# Reading an antibody interface on the Seizure 6-like CUB domain

The target is a CUB domain of human Seizure 6-like protein: CGGELSAVAGVVLSPNWPEPYVEGEDCIWKIHVGEEKRIFLDIQFLNLSNSDILTIYDGDEVMPHILGQYLGNSGPQKLYSSTPDLTIQFHSDPAGLIFGKGQGFIMNYIEV

The starting binder is an antibody Fv: VH: QITLKESGPTLVKPTQTLTLTCTFSGFSYSVDNIDASWIRQPPGKALEWLASIYRIDAKFYNPSLKSRLTVTKDTSKNQVVLTMTNMDPVDTATYYCARMALFRFDYWGQGTLVTVSS VL: DIQMTQSPSSLSTSVGDRVTITCRASQDIRNRLAWYQQKPGKAPKLLIYDASKLYSGVASRFSGSGSGTDFTFTISSLQPEDVATYFCQQYYSRLPTFGQGTKLEIK

A model of the two together, with the target as the first chain:
Amino acid sequence: CGGELSAVAGVVLSPNWPEPYVEGEDCIWKIHVGEEKRIFLDIQFLNLSNSDILTIYDGDEVMPHILGQYLGNSGPQKLYSSTPDLTIQFHSDPAGLIFGKGQGFIMNYIEV
Amino acid sequence: QITLKESGPTLVKPTQTLTLTCTFSGFSYSVDNIDASWIRQPPGKALEWLASIYRIDAKFYNPSLKSRLTVTKDTSKNQVVLTMTNMDPVDTATYYCARMALFRFDYWGQGTLVTVSS
Amino acid sequence: DIQMTQSPSSLSTSVGDRVTITCRASQDIRNRLAWYQQKPGKAPKLLIYDASKLYSGVASRFSGSGSGTDFTFTISSLQPEDVATYFCQQYYSRLPTFGQGTKLEIK
Repeated sequence: CGGELSAVAGVVLSPNWPEPYVEGEDCIWKIHVGEEKRIFLDIQFLNLSNSDILTIYDGDEVMPHILGQYLGNSGPQKLYSSTPDLTIQFHSDPAGLIFGKGQGFIMNYIEV
Repeated sequence: QITLKESGPTLVKPTQTLTLTCTFSGFSYSVDNIDASWIRQPPGKALEWLASIYRIDAKFYNPSLKSRLTVTKDTSKNQVVLTMTNMDPVDTATYYCARMALFRFDYWGQGTLVTVSS
Repeated sequence: DIQMTQSPSSLSTSVGDRVTITCRASQDIRNRLAWYQQKPGKAPKLLIYDASKLYSGVASRFSGSGSGTDFTFTISSLQPEDVATYFCQQYYSRLPTFGQGTKLEIK
């Protein structure tokens, strides 16, 4: 899971989608668009276990700012970056996941 | 540029409660927009993570110390506060606060040495 | 808990020498490893992240490699200002753990 994305649009899915994700995942997606462009992130579905966290950083991995941060069942979100880079981290805790697994997430991004 | 500074007592007696404050300063940085952690380093030993507090006020603690630790934030003072109960001489360490991003620590305070002795 | 075992515990070498420090994780941590430099009486400073990527403003003589359980930190040509303790940190889980450190000195 994770990877680098430079297309003008794309899809980011939780691991195992459409099946629930498992414990011990640490996925990092890095989205890069044109220097004069920004990123619209449409989180269409978002359902996580309370032990698991999704953090959306505005920027690359150097000095990122938190744009959005979610755990549990947060539902859909719409986010706009202020830079041409967006970093998405999904972490499912390897020690804490037992019952009530979250289903995961579906996100779309587009260069804007 | 973010700046972090730890403050609090440098000497505590065994069984007392330690309260440390981390004050964040710098243009565009607020405790509402960052994840922060407390990490300690006993003299000559490895760093040990104590607690983290996330932007969304979620809190996580080192399981071996969880019963003794409380972390909170005060947005009006731009501070993160650590409380550690029932201090013992083995808790003598330099205590750092740090900004956490992607579970790693890119900005650290200068640290404050806390000595626990009679 | 994911334990980090670092070697050597100390190292004494000459200016200009190549320095190699290793870190081993008790389980697969993928590339979720950072290296820090800590000078005496100072806070740690992030040098390397994701096992091999140089943090902003860090000199190019520093490098890292490895994945899974075995990781290596290298200084290609030791400079006098590199005298410090170096340690690794895993961030595969949100319970971060650190290596015990390697004290680097100049002969």

Numbering runs sequentially along each chain rather than by an antibody scheme. Binder residues are marked heavy or light, and unmarked residues belong to the target.

The site spans several strands and their neighbouring loops. CDR-H2 lies along the target strand from I66 to Q69, while CDR-H3 covers Y57, P64, Q89 and H91. The light chain meets the acidic residues D26, E61 and D93. All structures and effects here come from computational predictions judged at the interface, not from measurements.

Each mutant is built on the parent sequence, the best design so far, and compared with it.

## The Q69 strand and the E61 loop

Q: Heavy R55 hydrogen-bonds to the backbone of I66 and L67, heavy I56 rests against Q69 and L71, and heavy F103 against H91. Do heavy R55F, I56R and F103H together leave predicted binding intact?

A: Yes, essentially untouched, and the parent sequence stays. Heavy F55 lies against I66 and Q69, heavy R56 bonds to the Q69 backbone, and heavy H103 still meets H91. Gains and losses could be cancelling.

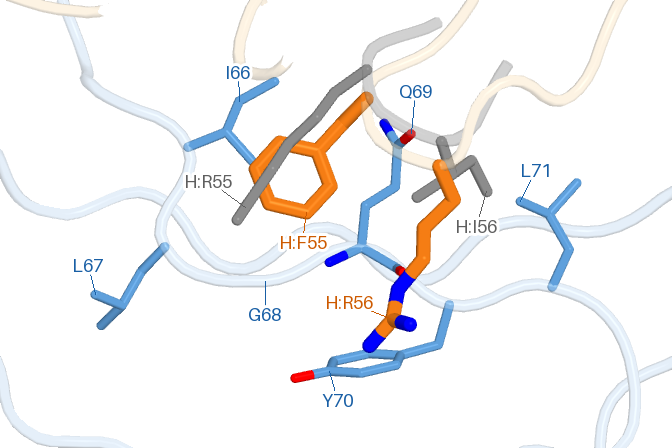
Heavy R55F and I56R beside target I66 to L71, with old side chains gray, new ones orange and target residues blue. Dashes in these pictures mark polar contacts in a single prediction; the text counts only contacts that most of the models share.

Q: Heavy D35 hydrogen-bonds to Q69. Is heavy D35W modelled as a better binder, a worse binder, or equivalent?

A: A far worse binder in the prediction, with no reliable placement on the target. A bulky indole probably cannot fit where the short carboxylate makes its bond.

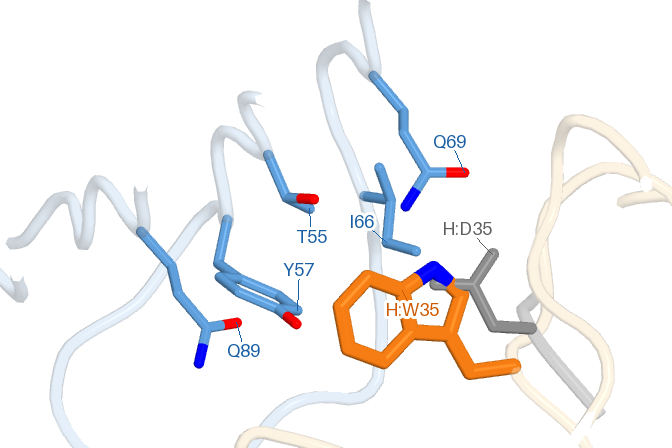
Heavy D35W with target Y57, I66, Q69 and Q89.

Q: Heavy R99 hydrogen-bonds to the backbone of P64. Can you tell whether heavy R99T improves or worsens computed binding?

A: It worsens it. Heavy T99 only grazes P64, and heavy Y29 loses H65. Threonine is probably too short to reach the backbone as arginine does.

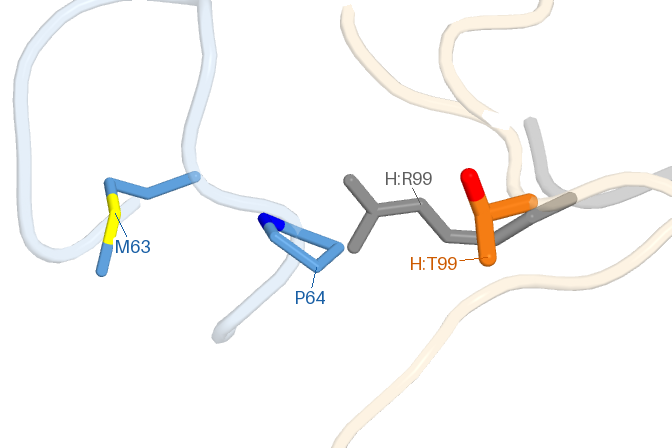
Heavy R99T with target M63 and P64.

Q: Light Y49, a framework residue, lies against E61. Suppose we swap in light Y49K. Would that be a predicted upgrade?

A: No, more of a wash. Light K49 forms a salt bridge with E61 but also sits near target K30, so repulsion may offset the attraction.

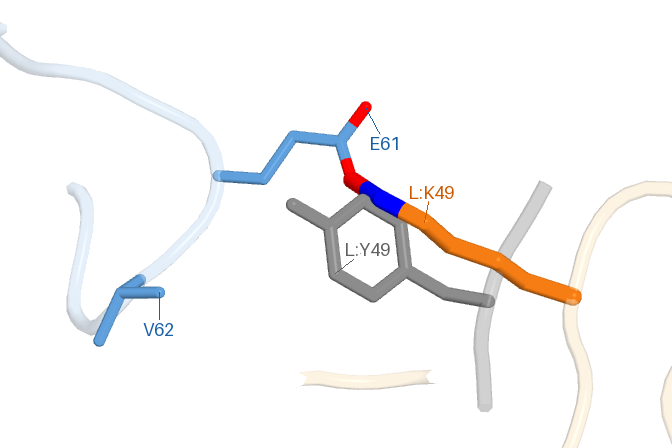
Light Y49K with target E61 and V62.

Q: Heavy I56 touches Q69 and L71, and its backbone bonds to Q69. Will the modelled target be bound less tightly after heavy I56Y?

A: No, about equally tightly by prediction. Heavy Y56 hardly reaches Q69, while heavy A58 picks up L71. Neighbours may be making up for the lost contacts.

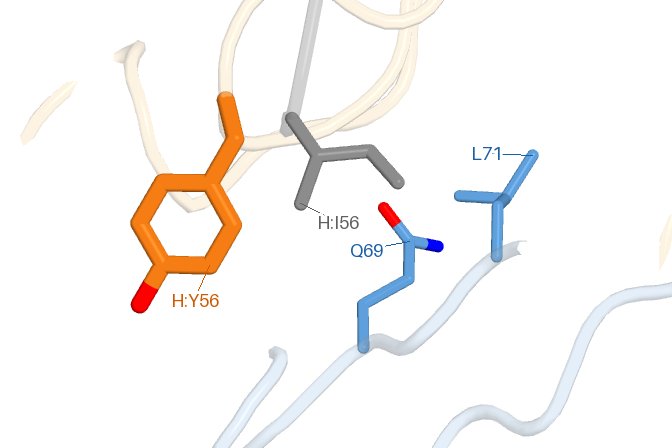
Heavy I56Y with target Q69 and L71.

Q: Now shorten that same isoleucine over Q69 and L71. Does heavy I56V leave predicted binding intact?

A: Yes, essentially unchanged. Heavy V56 keeps the backbone bond and both packing partners, suggesting that isoleucine's extra carbon adds little.

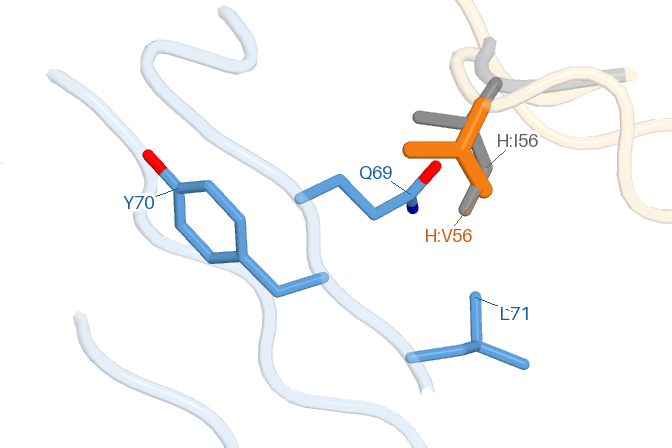
Heavy I56V with target Q69, Y70 and L71.

Q: Heavy A101 sits against P64. How does heavy A101F come out: better binder, worse binder, or equivalent?

A: A slightly worse predicted binder. The ring adds Y57 and E61 to the P64 contact, but heavy I56 loses L71 and light R32 loses I28. Making room for it may shift the rest of the interface.

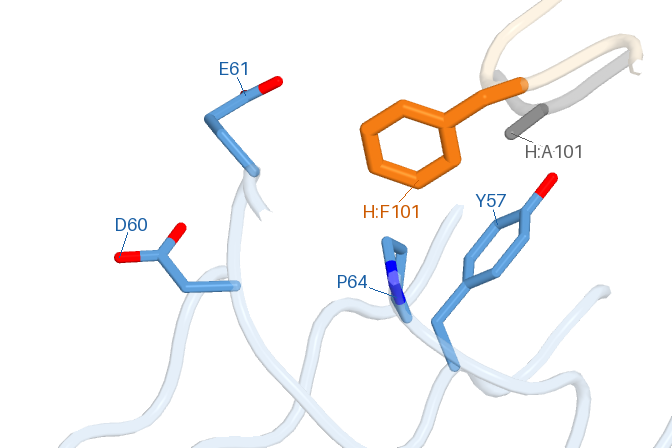
Heavy A101F with target Y57, E61 and P64.

Q: Heavy R55 bonds to the I66 and L67 backbone, heavy F103 touches H91, and light R30 forms a salt bridge with E25. Do heavy R55F, heavy F103M and light R30K improve or worsen predicted binding?

A: They improve it, and all three enter the parent sequence. Heavy F55 covers I66, G68 and Q69, heavy M103 keeps H91, and light K30 gives up the salt bridge and just brushes G24. Glycine leaves a strand's backbone exposed, which may suit a flat ring. But heavy R55F also appears in the earlier neutral mutant, and no single edit can take the credit.

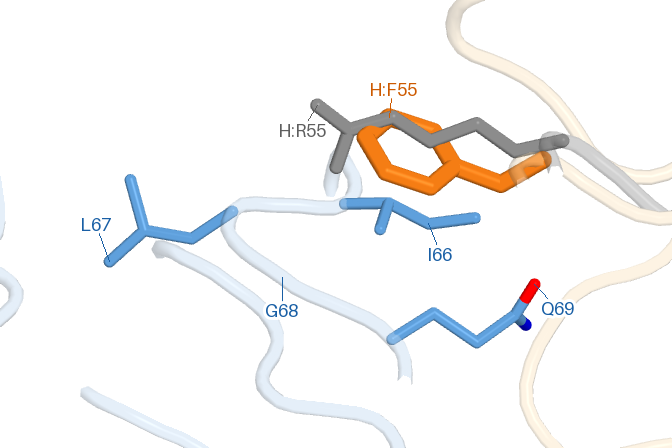
Heavy R55F with target I66, L67, G68 and Q69.

## The heavy loops around P64, H65 and Q69

Q: Heavy N33 grazes I66, heavy Y54 lies against I53 and Q69, and heavy A101 against P64. Would heavy N33Y, Y54E and A101P be an upgrade?

A: No, a large predicted downgrade, with no dependable model of the complex. Added bulk, a charge beside hydrophobic I53 and a constrained CDR-H3 backbone are all plausible causes that this mutant cannot separate.

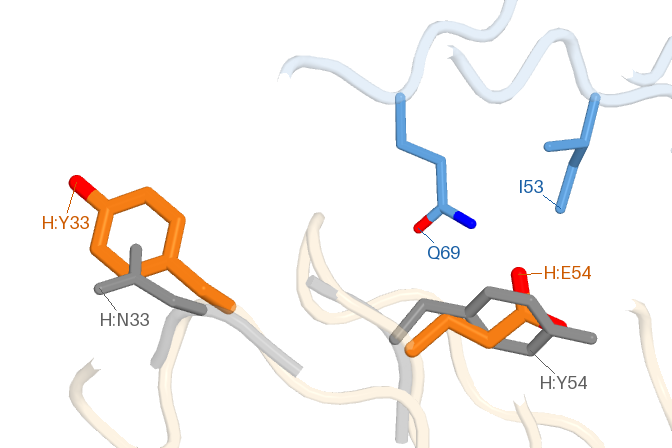
Heavy Y54E and N33Y with target I53 and Q69.

Q: Heavy A101 touches only P64. Will the target be held less tightly after heavy A101L?

A: Yes, slightly less tightly in the prediction. Leucine reaches Y57 as well, but heavy R99 loses its bond to P64 and heavy L102 loses E61. As with phenylalanine, extra bulk seems to disturb other contacts.

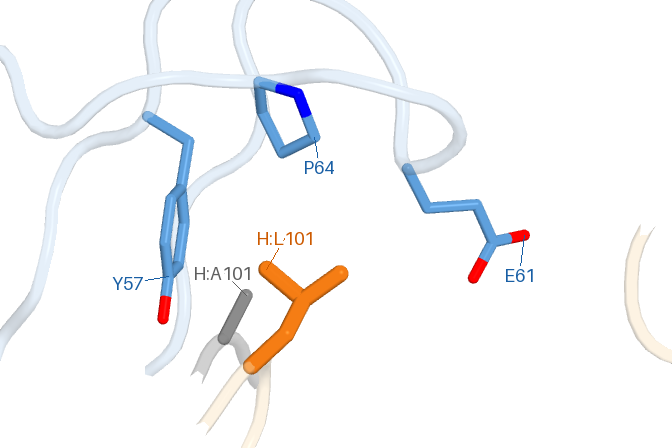
Heavy A101L with target Y57, E61 and P64.

Q: Heavy Y29 now both touches and hydrogen-bonds to H65. Does heavy Y29N leave computed binding intact?

A: Yes, essentially untouched, though the edit is not kept. Heavy N29 makes no lasting target contact, so the tyrosine's hold on H65 appears dispensable.

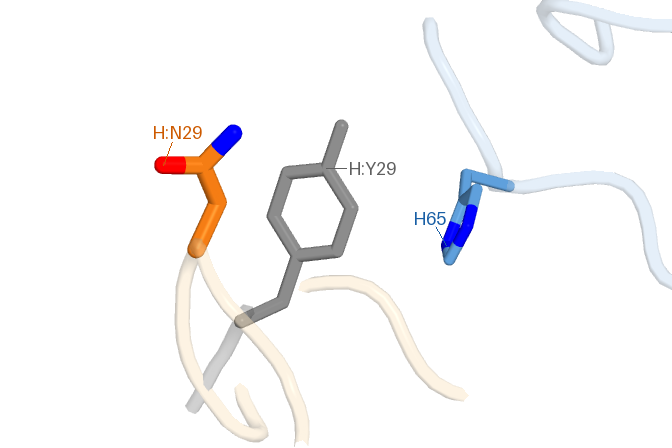
Heavy Y29N with target H65.

Q: Heavy I56 still touches Q69 and L71. Evaluate heavy I56A: better binder, worse binder, or equivalent?

A: A slightly better predicted binder, and the edit joins the parent sequence. Heavy A56 keeps its packing and backbone bond with Q69, while heavy A58 takes over L71. Given the neutral valine and tyrosine, a large side chain seems unnecessary here.

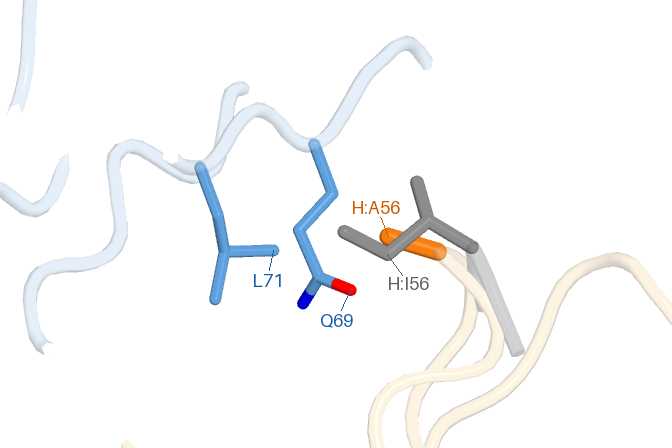
Heavy I56A with target Q69 and L71.

## The light chain and its heavy neighbours

Q: Light P96 has no consistent contact with the target. Can you tell whether light P96L improves or worsens modelled binding?

A: It improves it, and the edit is carried forward. Light L96 has no consistent contact either. Elsewhere, heavy F60 gains I53 and light R94 loses its salt bridge with D93. The contacts do not clearly explain the gain, which may come indirectly from loop shape or chain pairing.

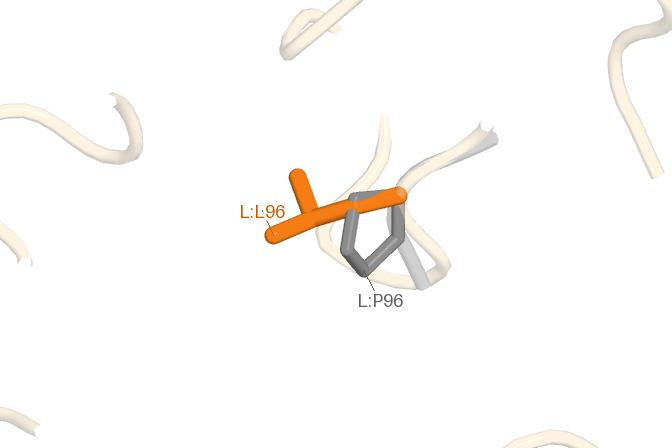
Light P96L, with no target residue near enough to draw.

Q: Heavy A56 meets Q69, light Y49 touches and hydrogen-bonds to E61, and light Y55 rests on V62. Suppose we swap in heavy A56L, light Y49K and light Y55S. Is that an upgrade?

A: No, a predicted downgrade. Heavy L56 spreads over Q69, Y70 and L71, light K49 pairs with E61, and light S55 falls out of contact. Heavy F55 also loses G68, and heavy F60 loses I53. Light Y49K alone is neutral on an earlier parent sequence, which points tentatively to the other two edits.

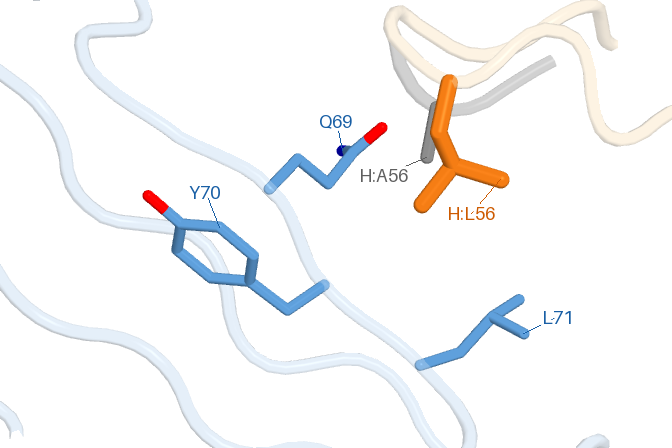
Heavy A56L with target Q69, Y70 and L71.

Q: Heavy A101 still sits on P64. On this newer parent sequence, will the target be bound less tightly after heavy A101L?

A: Yes, less tightly by prediction, and plainly so this time. Leucine again adds Y57, while heavy F60 loses I53 and light K53 loses its salt bridge with E61. The position seems to suit a small residue.

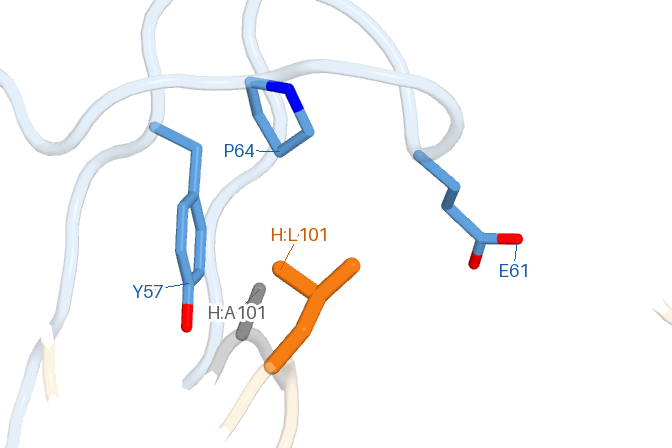
Heavy A101L beside target Y57, E61 and P64.

Q: Light R94 hydrogen-bonds to the S51 backbone, lies against D93 and bonds to it through its own backbone. Does light R94H leave predicted binding intact?

A: No, it impairs it. Light H94 keeps those contacts and adds I53 and H91, but heavy F60 loses I53 and heavy F55 loses G68. Histidine may displace the heavy chain a little, and it offers less positive charge near acidic D93.

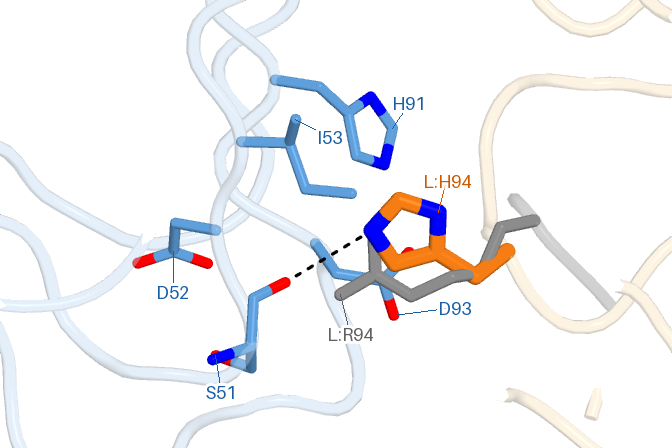
Light R94H with target S51, I53, H91 and D93.

## The strand faces at Y57 and Q69

Q: Heavy D35 bonds to Q69, heavy Y54 covers I53 and Q69, and light Y55 touches V62. Do heavy D35V, heavy Y54Q and light Y55I make a better binder, a worse binder, or an equivalent one?

A: A far worse predicted binder, whose position on the target is uncertain. Valine cannot replace the aspartate's hydrogen bond, and glutamine lacks the tyrosine's ring. Either loss may matter, and the light edit cannot be ruled out.

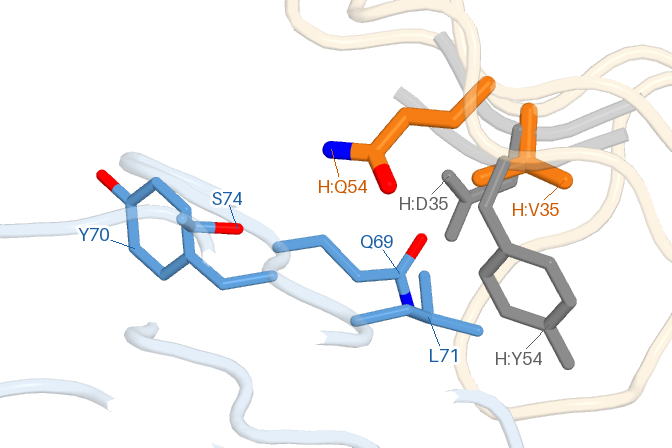
Heavy Y54Q and D35V near target Q69, Y70, L71 and S74, with the old binder laid onto the new pose.

Q: Heavy L102 nestles against Y57, E61 and Q89, and its backbone bonds to Y57. Does heavy L102W improve or worsen computed binding?

A: It worsens it greatly. Tryptophan touches I28, Y57, T87 and Q89, but the backbone bond disappears and heavy A101 leaves P64. The large ring probably pushes CDR-H3 out of its seat.

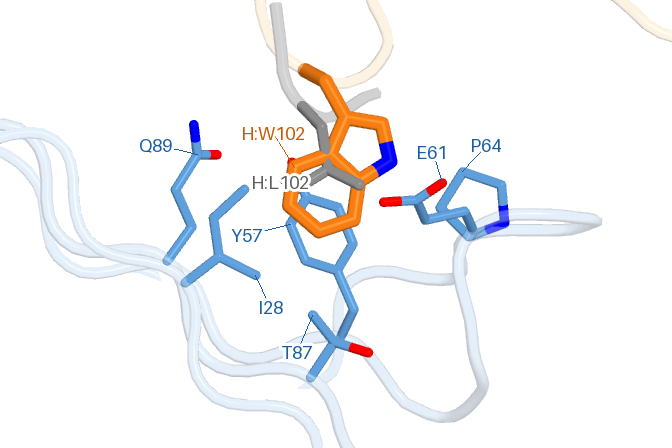
Heavy L102W with target I28, Y57, E61, P64, T87 and Q89.

Q: Heavy F55 covers I66, G68 and Q69, light Y49 bonds to E61, and light S93 touches P94. Would heavy F55K, light Y49S and light S93T be an upgrade?

A: No, a predicted downgrade. Heavy K55 keeps I66 and Q69 but loses G68, light S49 no longer holds E61, and light T93 keeps P94. Removing two aromatic rings is a likely cost, though their shares are unknown.

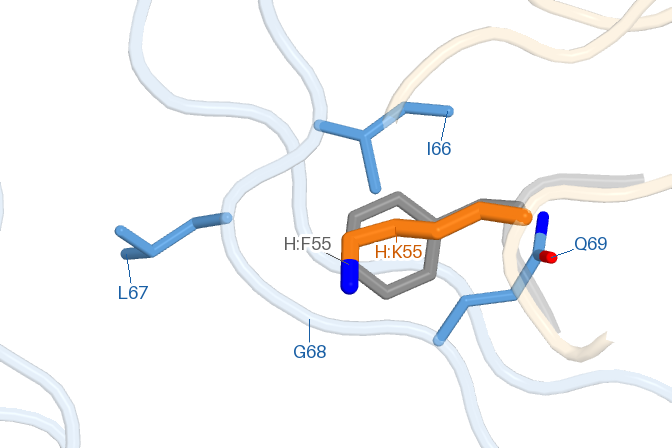
Heavy F55K with target I66, L67, G68 and Q69.

## The whole interface

The best design carries heavy R55F, I56A and F103M with light R30K and P96L. It is predicted to be far better than the start, and its interface is modelled with confidence.

Its sequence is: VH: QITLKESGPTLVKPTQTLTLTCTFSGFSYSVDNIDASWIRQPPGKALEWLASIYFADAKFYNPSLKSRLTVTKDTSKNQVVLTMTNMDPVDTATYYCARMALMRFDYWGQGTLVTVSS VL: DIQMTQSPSSLSTSVGDRVTITCRASQDIKNRLAWYQQKPGKAPKLLIYDASKLYSGVASRFSGSGSGTDFTFTISSLQPEDVATYFCQQYYSRLLTFGQGTKLEIK

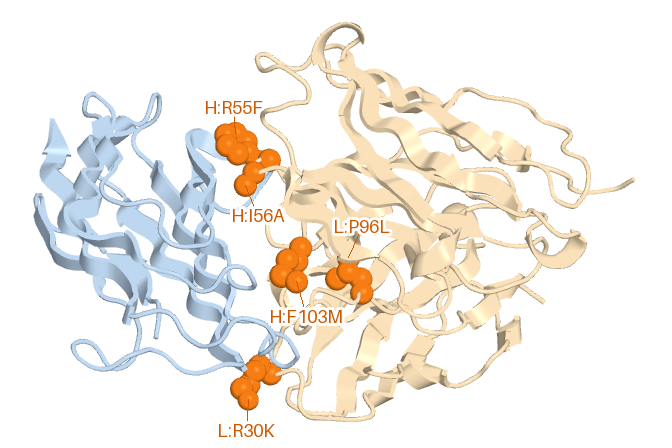
The final complex, with the target pale blue, the binder pale orange and side chains that differ from the start as orange spheres.

Along the Q69 strand, the predictions favor a short hydrogen-bonding side chain at heavy D35 and aromatic rings at heavy Y54 and F55, although the evidence for both rings comes from combined edits. Heavy position 56 tolerates several sizes, with a slight preference for alanine.

In CDR-H3, they favor the long reach of heavy R99 to the P64 backbone, a small heavy A101, and a medium hydrophobic heavy L102 whose backbone bonds to Y57. Heavy M103 covers H91, but its own contribution is untested.

On the light chain, they favor arginine over histidine at position 94 beside D93, and leucine over proline at position 96, away from direct contact. Light R32 and K53 supply positive partners for D26 and E61, though neither is varied.

The changes to avoid, by these predictions, are extra bulk at heavy positions 35, 101 and 102, a short residue at heavy 99, and combinations that strip contacting aromatic rings. A side chain that touches more of this target often gives a poorer modelled binder when other residues lose their contacts in exchange.